User: What chemical problem does this site on the B3 domain-containing protein from Aristolochia fimbriata pose for a 63-residue minibinder?
Target: MEGEYPKCCRRKRSSVLVDLMEFLEAKRLKQEEEEPKLPKRRPDADLLEALTRSSDEDFTEPQWLGSKKMTKTDVDPHHHRRFFIPRTAIQRLKPHLRASEKSETEPLDAPGISVSVVDPSGTRRELKLKRWSSLNQWALIKGWQPLVEEDHLGIWAYRHGPHRQLALLLQRIHP
Starting binder: SKEEQVERMKQMMLAILNREYKLYKEDIKTAGGAELAYLEKERDQVSYAILQVKHFDFTEEDL

Folding the sequences together gives this model.
């Protein structure tokens, strides 16, 4: 005779899962440490001109969020469809989000917000910015196109259009 | 080959994570209240780990 298994009240992570989670977190932190620490940067003039040509509407001065060293996943056409934004860039972005944008991104089940993204070629795309995990990883999804370069990107935020939509500018940088 | 060893490591990690994910999903079916919230958080963390394994660039240095 066995008593009822109390799984609904007392399930703990297995030791194998704990070890695996720790391994994955260490890998994530190592990848983030390999990002170069760069001074604050303005977009170059050519990219500002491209922003002007791609929109008839006013835009705000782009604000530097940080940089990212591109990973194989970011540049591999056979691995899609997410661009993970560095944690430090998200921390710099969060104070600039409107209350409605916070409510649509911070809960894990929230749908995310539409953002306009200008890539290093000057191409503007509509993507979705979404919190990706309970470990506060955030991503651009719903149409991310892999970049062909494995170098470093600078990330800026600005507002544009009649509704002052959040926009991101991605520009190749040299450390 | 080192590439085959990396791929086997990834598949082993995915097998472990998919098993844990399934177990959390089953427990969620009969849970409520605070236990449900706990289990859903754990299930989501396992789901995130699965995505990490699929999308991280693992190399022979990770073996």
């Amino acid at each position: 005779m066995e008593g009822e298994y109390p799984k609904c009240c007392r399930r703990k992570r297995s030791s194998v899962l704990v070890d695996l989670m720790e391994f994955l977190e260490a890998k994530r932190l190592k990848q983030e440490e390999e990002e170069p620490k760069l001074p604050k940067r303005r977009p170059d003039a050519d990219l500002l001109e491209a922003l002007t040509r791609s929109s008839d509407e006013d835009f705000t001065e782009p604000q530097w969020l940080g940089s990212k060293k591109m990973t194989k996943t970011d540049v591999d056409p056979h691995h899609h469809r997410r661009f993970f934004i560095p944690r430090t860039a998200i921390q710099r972005l969060k104070p600039h989000l409107r209350a409605s944008e916070k409510s649509e991104t911070e809960p894990l089940d929230a749908p995310g917000i539409s953002v306009s993204v200008v890539d290093p070629s000057g191409t503007r795309r509509e993507l979705k910015l979404k919190r990706w995990s309970s470990l506060n990883q955030w991503a651009l999804i719903k149409g991310w196109q892999p970049l062909v370069e494995e170098d470093h990107l600078g990330i800026w935020a600005y507002r544009h259009g009649p509704h002052r939509q959040l926009a991101l500018l991605l520009q190749r940088i040299h450390p | 080959s080192k590439e085959e060893q990396v791929e086997r490591m990834k598949q082993m990690m995915l097998a472990i994570l998919n098993r844990e994910y399934k177990l959390y999903k089953e427990d969620i079916k009969t849970a409520g209240g605070a236990e449900l919230a706990y289990l859903e958080k754990e299930r989501d963390q396992v789901s995130y780990a699965i995505l990490q394994v699929k999308h991280f660039d693992f190399t022979e240095e990770d073996l």

Model: The site combines a greasy helix with loops rich in arginine and histidine, so a binder must cover hydrophobic surface while accommodating charged and polar neighbours. Every structure, gain and loss described here is a computational estimate, not a measurement.

User: Does binding survive the binder mutations Q45M, A49L and H55N intact?

Model: Yes, and it is predicted to improve greatly. In the second helix, Met45 trades a hydrogen bond to target Arg13 for packing on target Ser133, and Leu49 rests on target Leu24, which alanine only grazed. Asn55 hydrogen-bonds to target Thr73 and Asp76, where histidine bonded to Thr73 and Arg82. Fuller packing and better polar pairing may both contribute. This mutant becomes the running best.

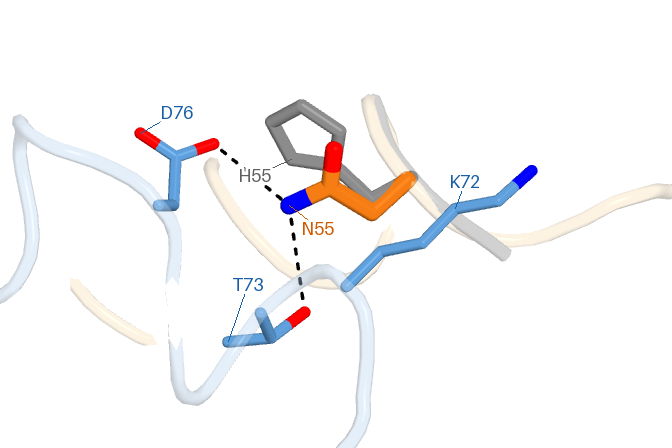
H55N beside target Lys72, Thr73 and Asp76, with the old side chain gray, the new one orange and target residues blue. Dashes in these pictures mark polar contacts in a single prediction; a bond that most other predictions lack is treated as absent in the text.

User: How do A31Q, D57K and D62Y affect recognition?

Model: Predicted recognition suffers badly, with no reliable pose. Binder Ala31 hardly touched the target, but the tail's Asp57 and Asp62 formed salt bridges with target Lys72 and Lys27. Losing both, and adding a positive charge, probably costs attraction.

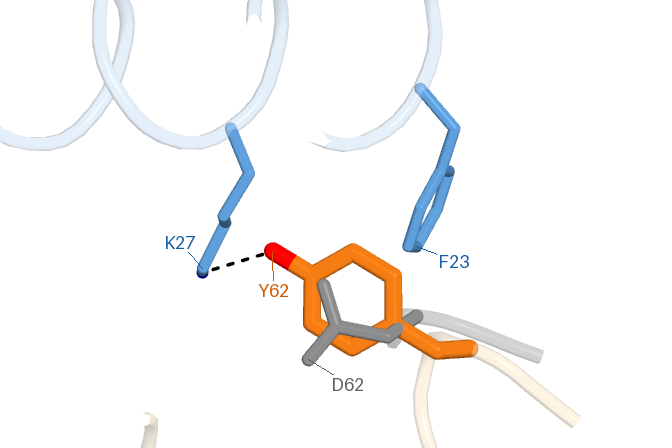
D62Y near target Phe23 and Lys27.

User: Which direction does affinity move with Y24D and V46W?

Model: Downward, in the prediction. Binder Asp24 replaces packing on target Arg11 with salt bridges to Arg10 and Arg11, while Trp46 reaches beyond target Leu17 to Arg13 and Met21. However, binder Ile16, Glu20 and Glu35 each lose a contact, which may outweigh those gains.

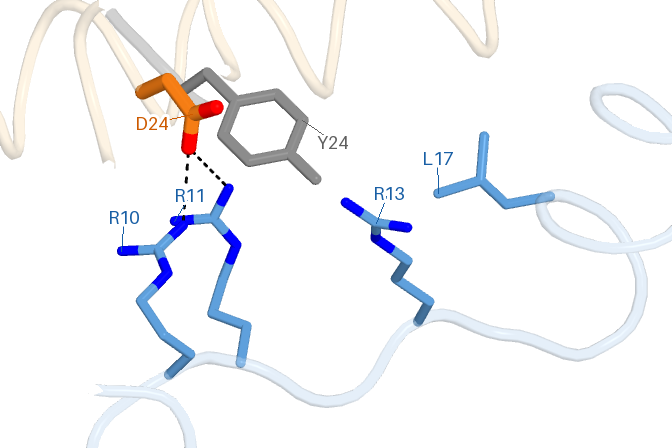
Y24D with target Arg10, Arg11, Arg13 and Leu17.

User: Do E42A, S47G and D62L hurt binding?

Model: Yes, predicted binding falls sharply, and no dependable complex emerges. The binder gives up salt bridges from Glu42 to target Arg13 and from Asp62 to target Lys27, plus Ser47's hydrogen bond to target His80. Glycine may also loosen the second helix.

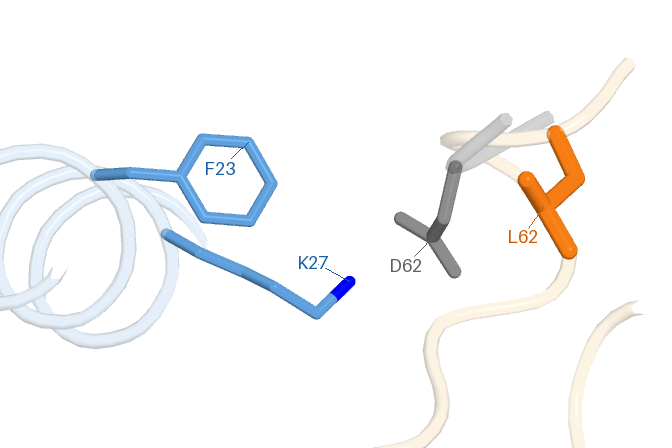
D62L near target Phe23 and Lys27.

User: What would you expect from M13A and N55V?

Model: Expect much weaker binding; the placement becomes uncertain. Binder Met13, in the first helix, covered target Leu20 and Phe23, which alanine is probably too short to do. Valine cannot reproduce Asn55's side-chain hydrogen bonding around target Thr73 and Asp76.

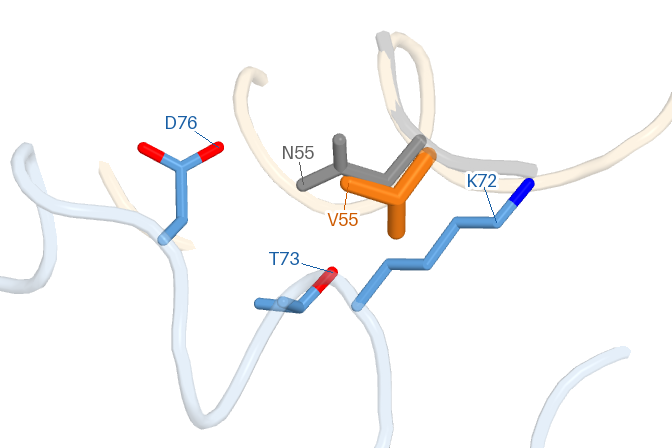
N55V, laid onto the earlier pose, with target Lys72, Thr73 and Asp76.

User: With A34K and V46Y, would binding suffer?

Model: No, it is predicted to improve. Binder Ala34 skimmed target Cys8, and lysine finds no lasting partner. Tyr46 packs on target Leu17, as valine did. Elsewhere, binder Tyr38 gains target Arg10 and Asp62 gains target Phe23, while Ile16 and Glu20 each lose a contact. The cause of the gain is unclear, but this is now the running best.

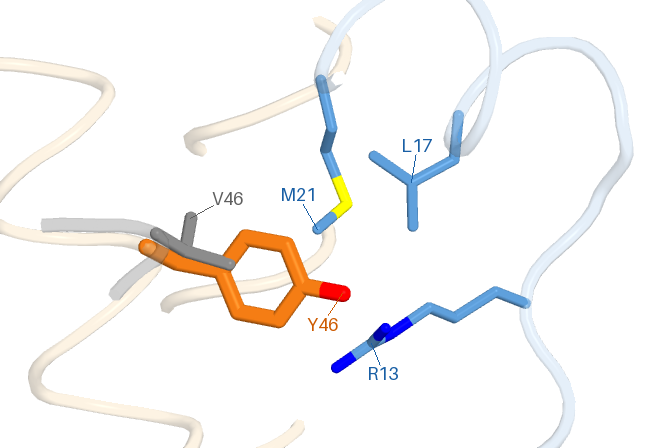
V46Y with target Arg13, Leu17 and Met21.

User: Does binding survive Y48R, L51S and V53T?

Model: No, modelled binding weakens greatly and the binder shifts. Its Tyr48 lay against target Thr73, Phe84 and Trp132, and its Leu51 against target Thr73, Asp76 and His78; neither replacement holds a steady contact. Thr53 only brushes target Leu24, where valine packed. This helix face seems to need hydrophobic bulk.

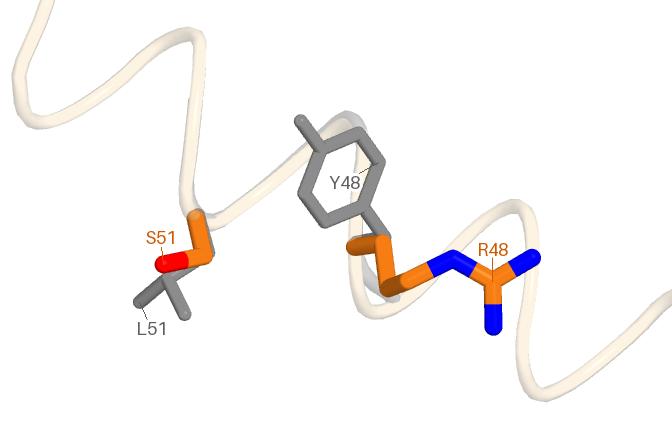
Y48R and L51S, with the old binder laid onto the new pose.

User: What do E42R, Y48F, F58A and E61D do to recognition?

Model: Predicted recognition deteriorates severely, leaving no trustworthy pose. Binder Arg42 would face target Arg13, turning attraction into likely repulsion. Alanine removes the Phe58 ring that covered target Phe23, Leu24 and Lys27. Dropping Tyr48's hydroxyl and shortening the peripheral Glu61 are subtler changes that cannot be judged separately.

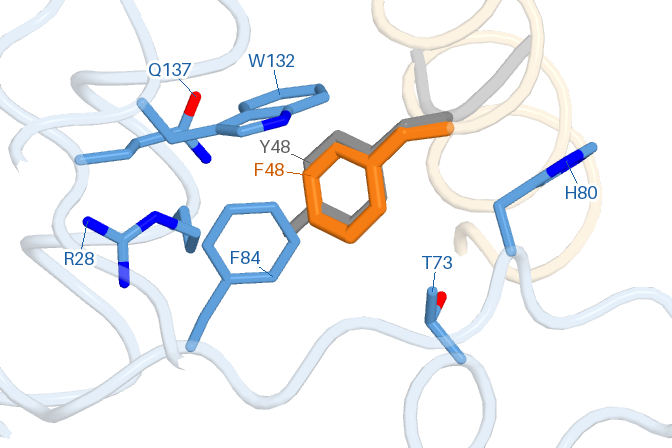
Y48F, laid onto the earlier pose, near target Thr73, Phe84, Trp132 and Gln137.

User: Where does affinity go with Y24F, M45F, L51A and V53F?

Model: Steeply downward, by the prediction, with no convincing pose. Rigid rings replace binder Met45, against target Met21 and Trp132, and binder Val53, against target Leu24, possibly crowding both spots. Ala51 offers less packing surface, and Phe24 drops a hydroxyl near target Arg11.

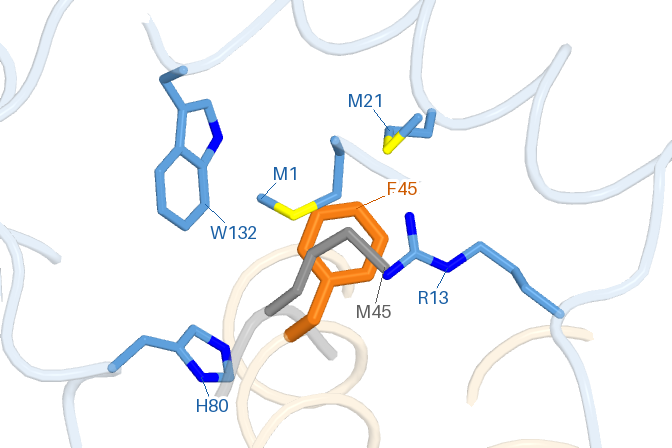
M45F near target Arg13, Met21 and Trp132.

User: Do A37K, K41S, Y46V and E61D hurt binding?

Model: No, they are predicted to help. Binder Ser41 gives up lysine's hydrogen bond to the backbone of target Leu108, but removes a positive charge near target Lys130, plausibly easing repulsion. Val46 keeps the contact with target Leu17, and binder Ile16 and Glu20 regain target Val16 and Ser14. Neither Lys37 nor Asp61 holds a steady contact. All four carry forward into the running best.

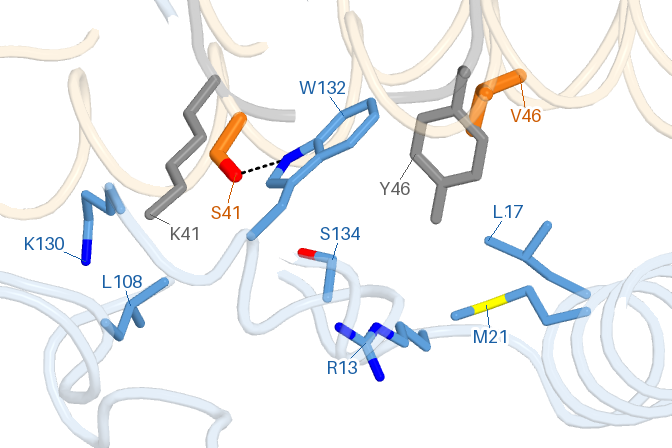
K41S and Y46V near target Leu17, Leu108, Lys130 and Trp132.

User: What should I expect from Y38F, L51Y and F56D?

Model: Expect far weaker binding. Binder Phe38 retains target Pro6 and Cys9, and Tyr51 exchanges target His78 for contacts including a hydrogen bond to His79. But Asp56 abandons the patch that phenylalanine covered, target Leu24, Lys27, Arg28 and Gln31, which is the likeliest cost.

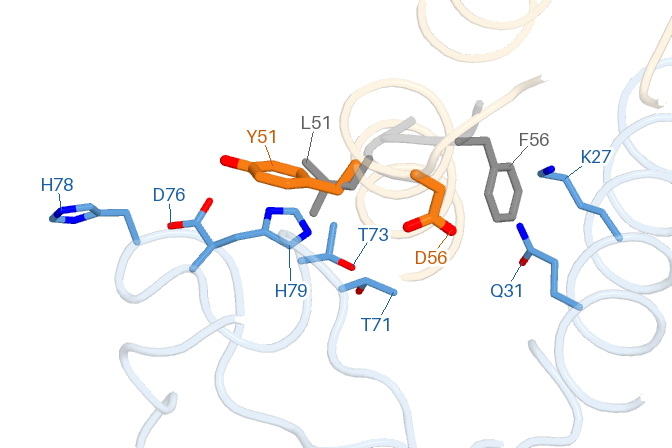
L51Y and F56D near target Lys27, Gln31, Thr73, His78 and His79.

User: Would binding suffer with D27W and Y38I?

Model: Yes, heavily, according to the prediction. Binder Trp27 packs on target Arg11 but cannot keep aspartate's salt bridge. Ile38 leaves target Pro6 and Cys9 for Leu108 and Asp109. Together they probably loosen the hold on the target's N-terminal loop.

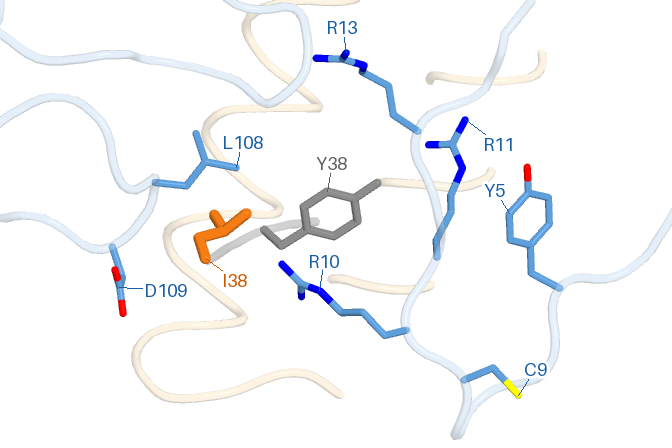
Y38I near target Cys9, Arg10, Leu108 and Asp109.

User: Does binding come through K34R and D62N intact?

Model: No, computed binding drops a long way. Binder Arg34 gains a salt bridge to target Asp109, where lysine only grazed Cys8. Neutral Asn62 keeps just a backbone hydrogen bond to target Lys27, and binder Tyr48 and Gln52 lose hydrogen bonds. The new charge pair apparently cannot compensate.

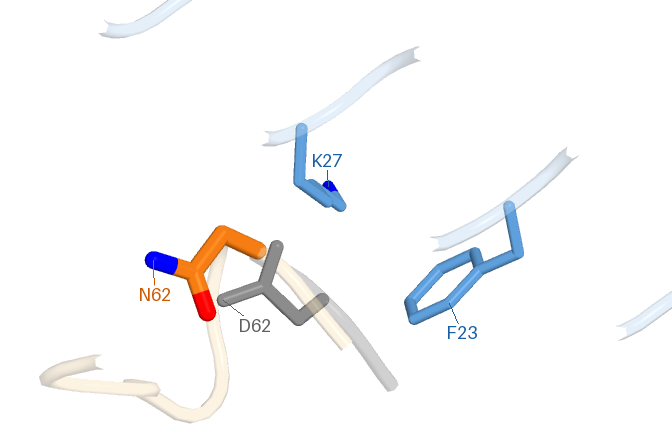
D62N beside target Phe23 and Lys27.

User: How is recognition affected by E20R and L23R?

Model: It is predicted to suffer greatly, with no credible pose. Binder Glu20 paired with target Arg11 and hydrogen-bonded to Ser14, while binder Leu23 sat just beside that arginine. Two more positive charges there would probably repel it.

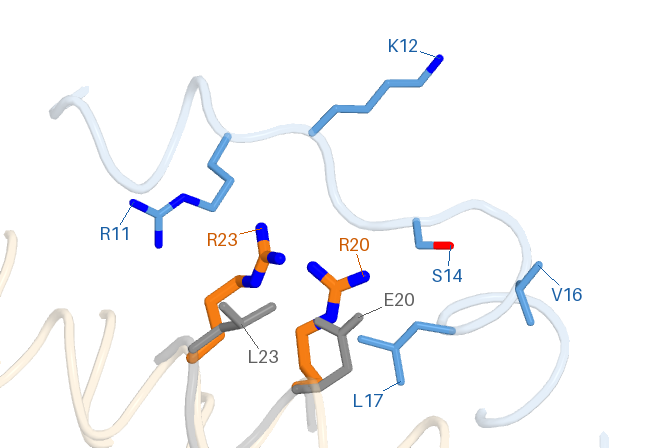
E20R and L23R near target Arg11, Ser14 and Leu17.

User: Which way does affinity move with L17V, M45F and N55Q?

Model: Far downward, in the model. Binder Val17 still touches target Leu20, and Phe45 adds target Ser133 and Gln137 to Met21 and Leu135. However, the longer Gln55 loses the hydrogen bonds to target Thr73 and Asp76, and binder Tyr48 loses target Thr73, Trp132 and Gln137. The larger side chains may disturb a close fit.

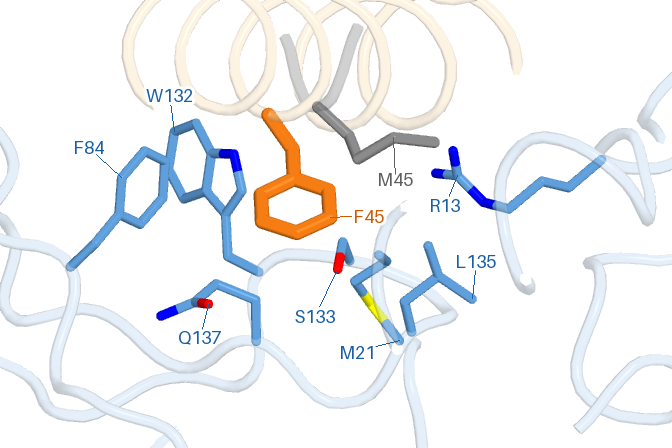
M45F near target Met21, Ser133, Leu135 and Gln137.

User: Do A31S and D44S harm binding?

Model: Yes, the predicted harm is large. Binder Ala31 only skimmed target Arg10, and Asp44 target Arg82 and Trp132; the serines touch even less. These faint contacts explain little, though binder Tyr48 and Gln52 also lose hydrogen bonds.

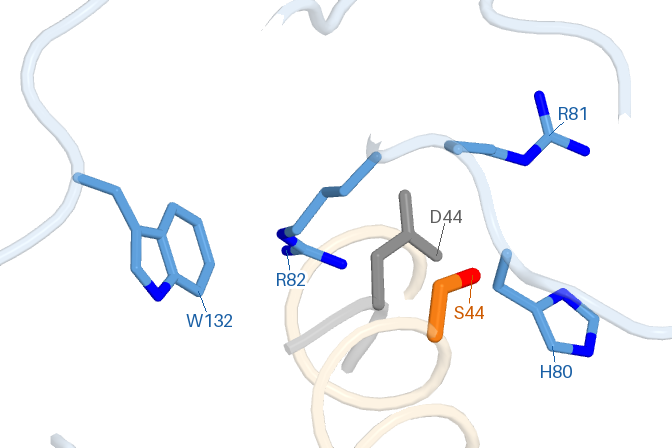
D44S near target His80, Arg82 and Trp132.

User: What would you expect from Y24A, M45F and S47A?

Model: Expect much weaker binding, with the pose unresolved. Binder Ala24 lacks the ring that lay on target Arg11, and Phe45 replaces flexible methionine against target Met21 and Leu135. Binder Ser47 had no stable contact, so the first two are likelier causes.

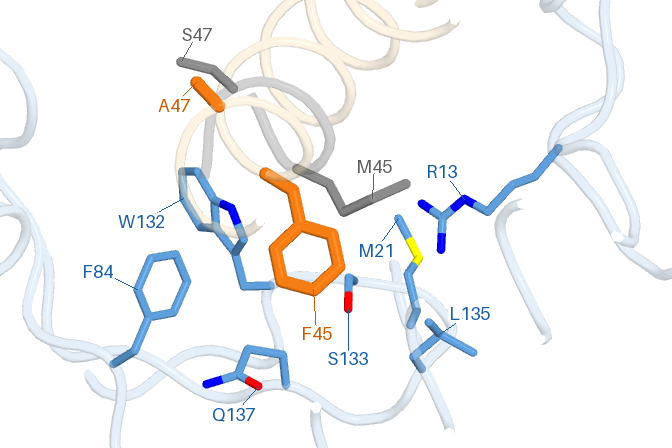
M45F and S47A near target Met21, Trp132 and Leu135.

User: Which design is best overall, and what does this target want?

Model: The best carries A34K, A37K, K41S, Q45M, A49L, H55N and E61D. It has a confidently modelled interface and is predicted to bind far better than the start.
Final binder: SKEEQVERMKQMMLAILNREYKLYKEDIKTAGGKELKYLESERDMVSYLILQVKNFDFTEDDL

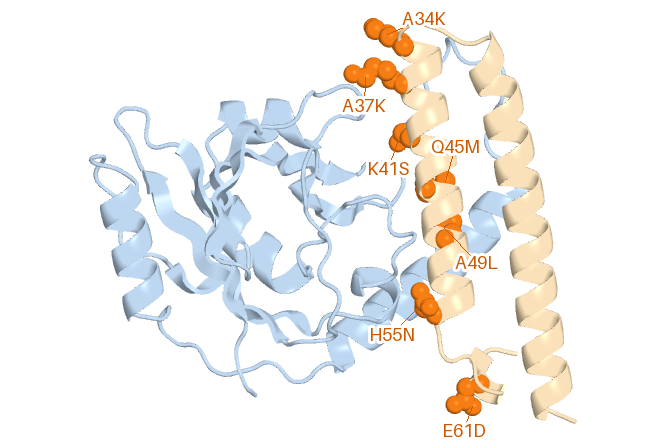
The final complex, with the target pale blue, the binder pale orange and side chains that differ from the start as orange spheres.

Model: The predictions favor hydrophobic cover for the target helix from Val16 to Leu24, supplied by binder Met13, Ile16, Leu17, Met45, Val46, Leu49, Val53, Phe56 and Phe58. They favor binder acids at 20 and 27 for target Arg11, at 35 for Arg10, at 42 for Arg13 and at 62 for Lys27. Binder Tyr24 and Tyr38 lie along the target's N-terminal loop, Tyr48 packs on target Phe84 and Trp132, Leu51 meets target His78, and Asn55 bonds to target Thr73 and Asp76.

They disfavor positive charges facing the target's arginines and lysines, neutralizing those acids, stripping the aromatic anchors, phenylalanine at binder position 45, and valine or glutamine at 55. Because every mutant combines several mutations, each preference remains an inference.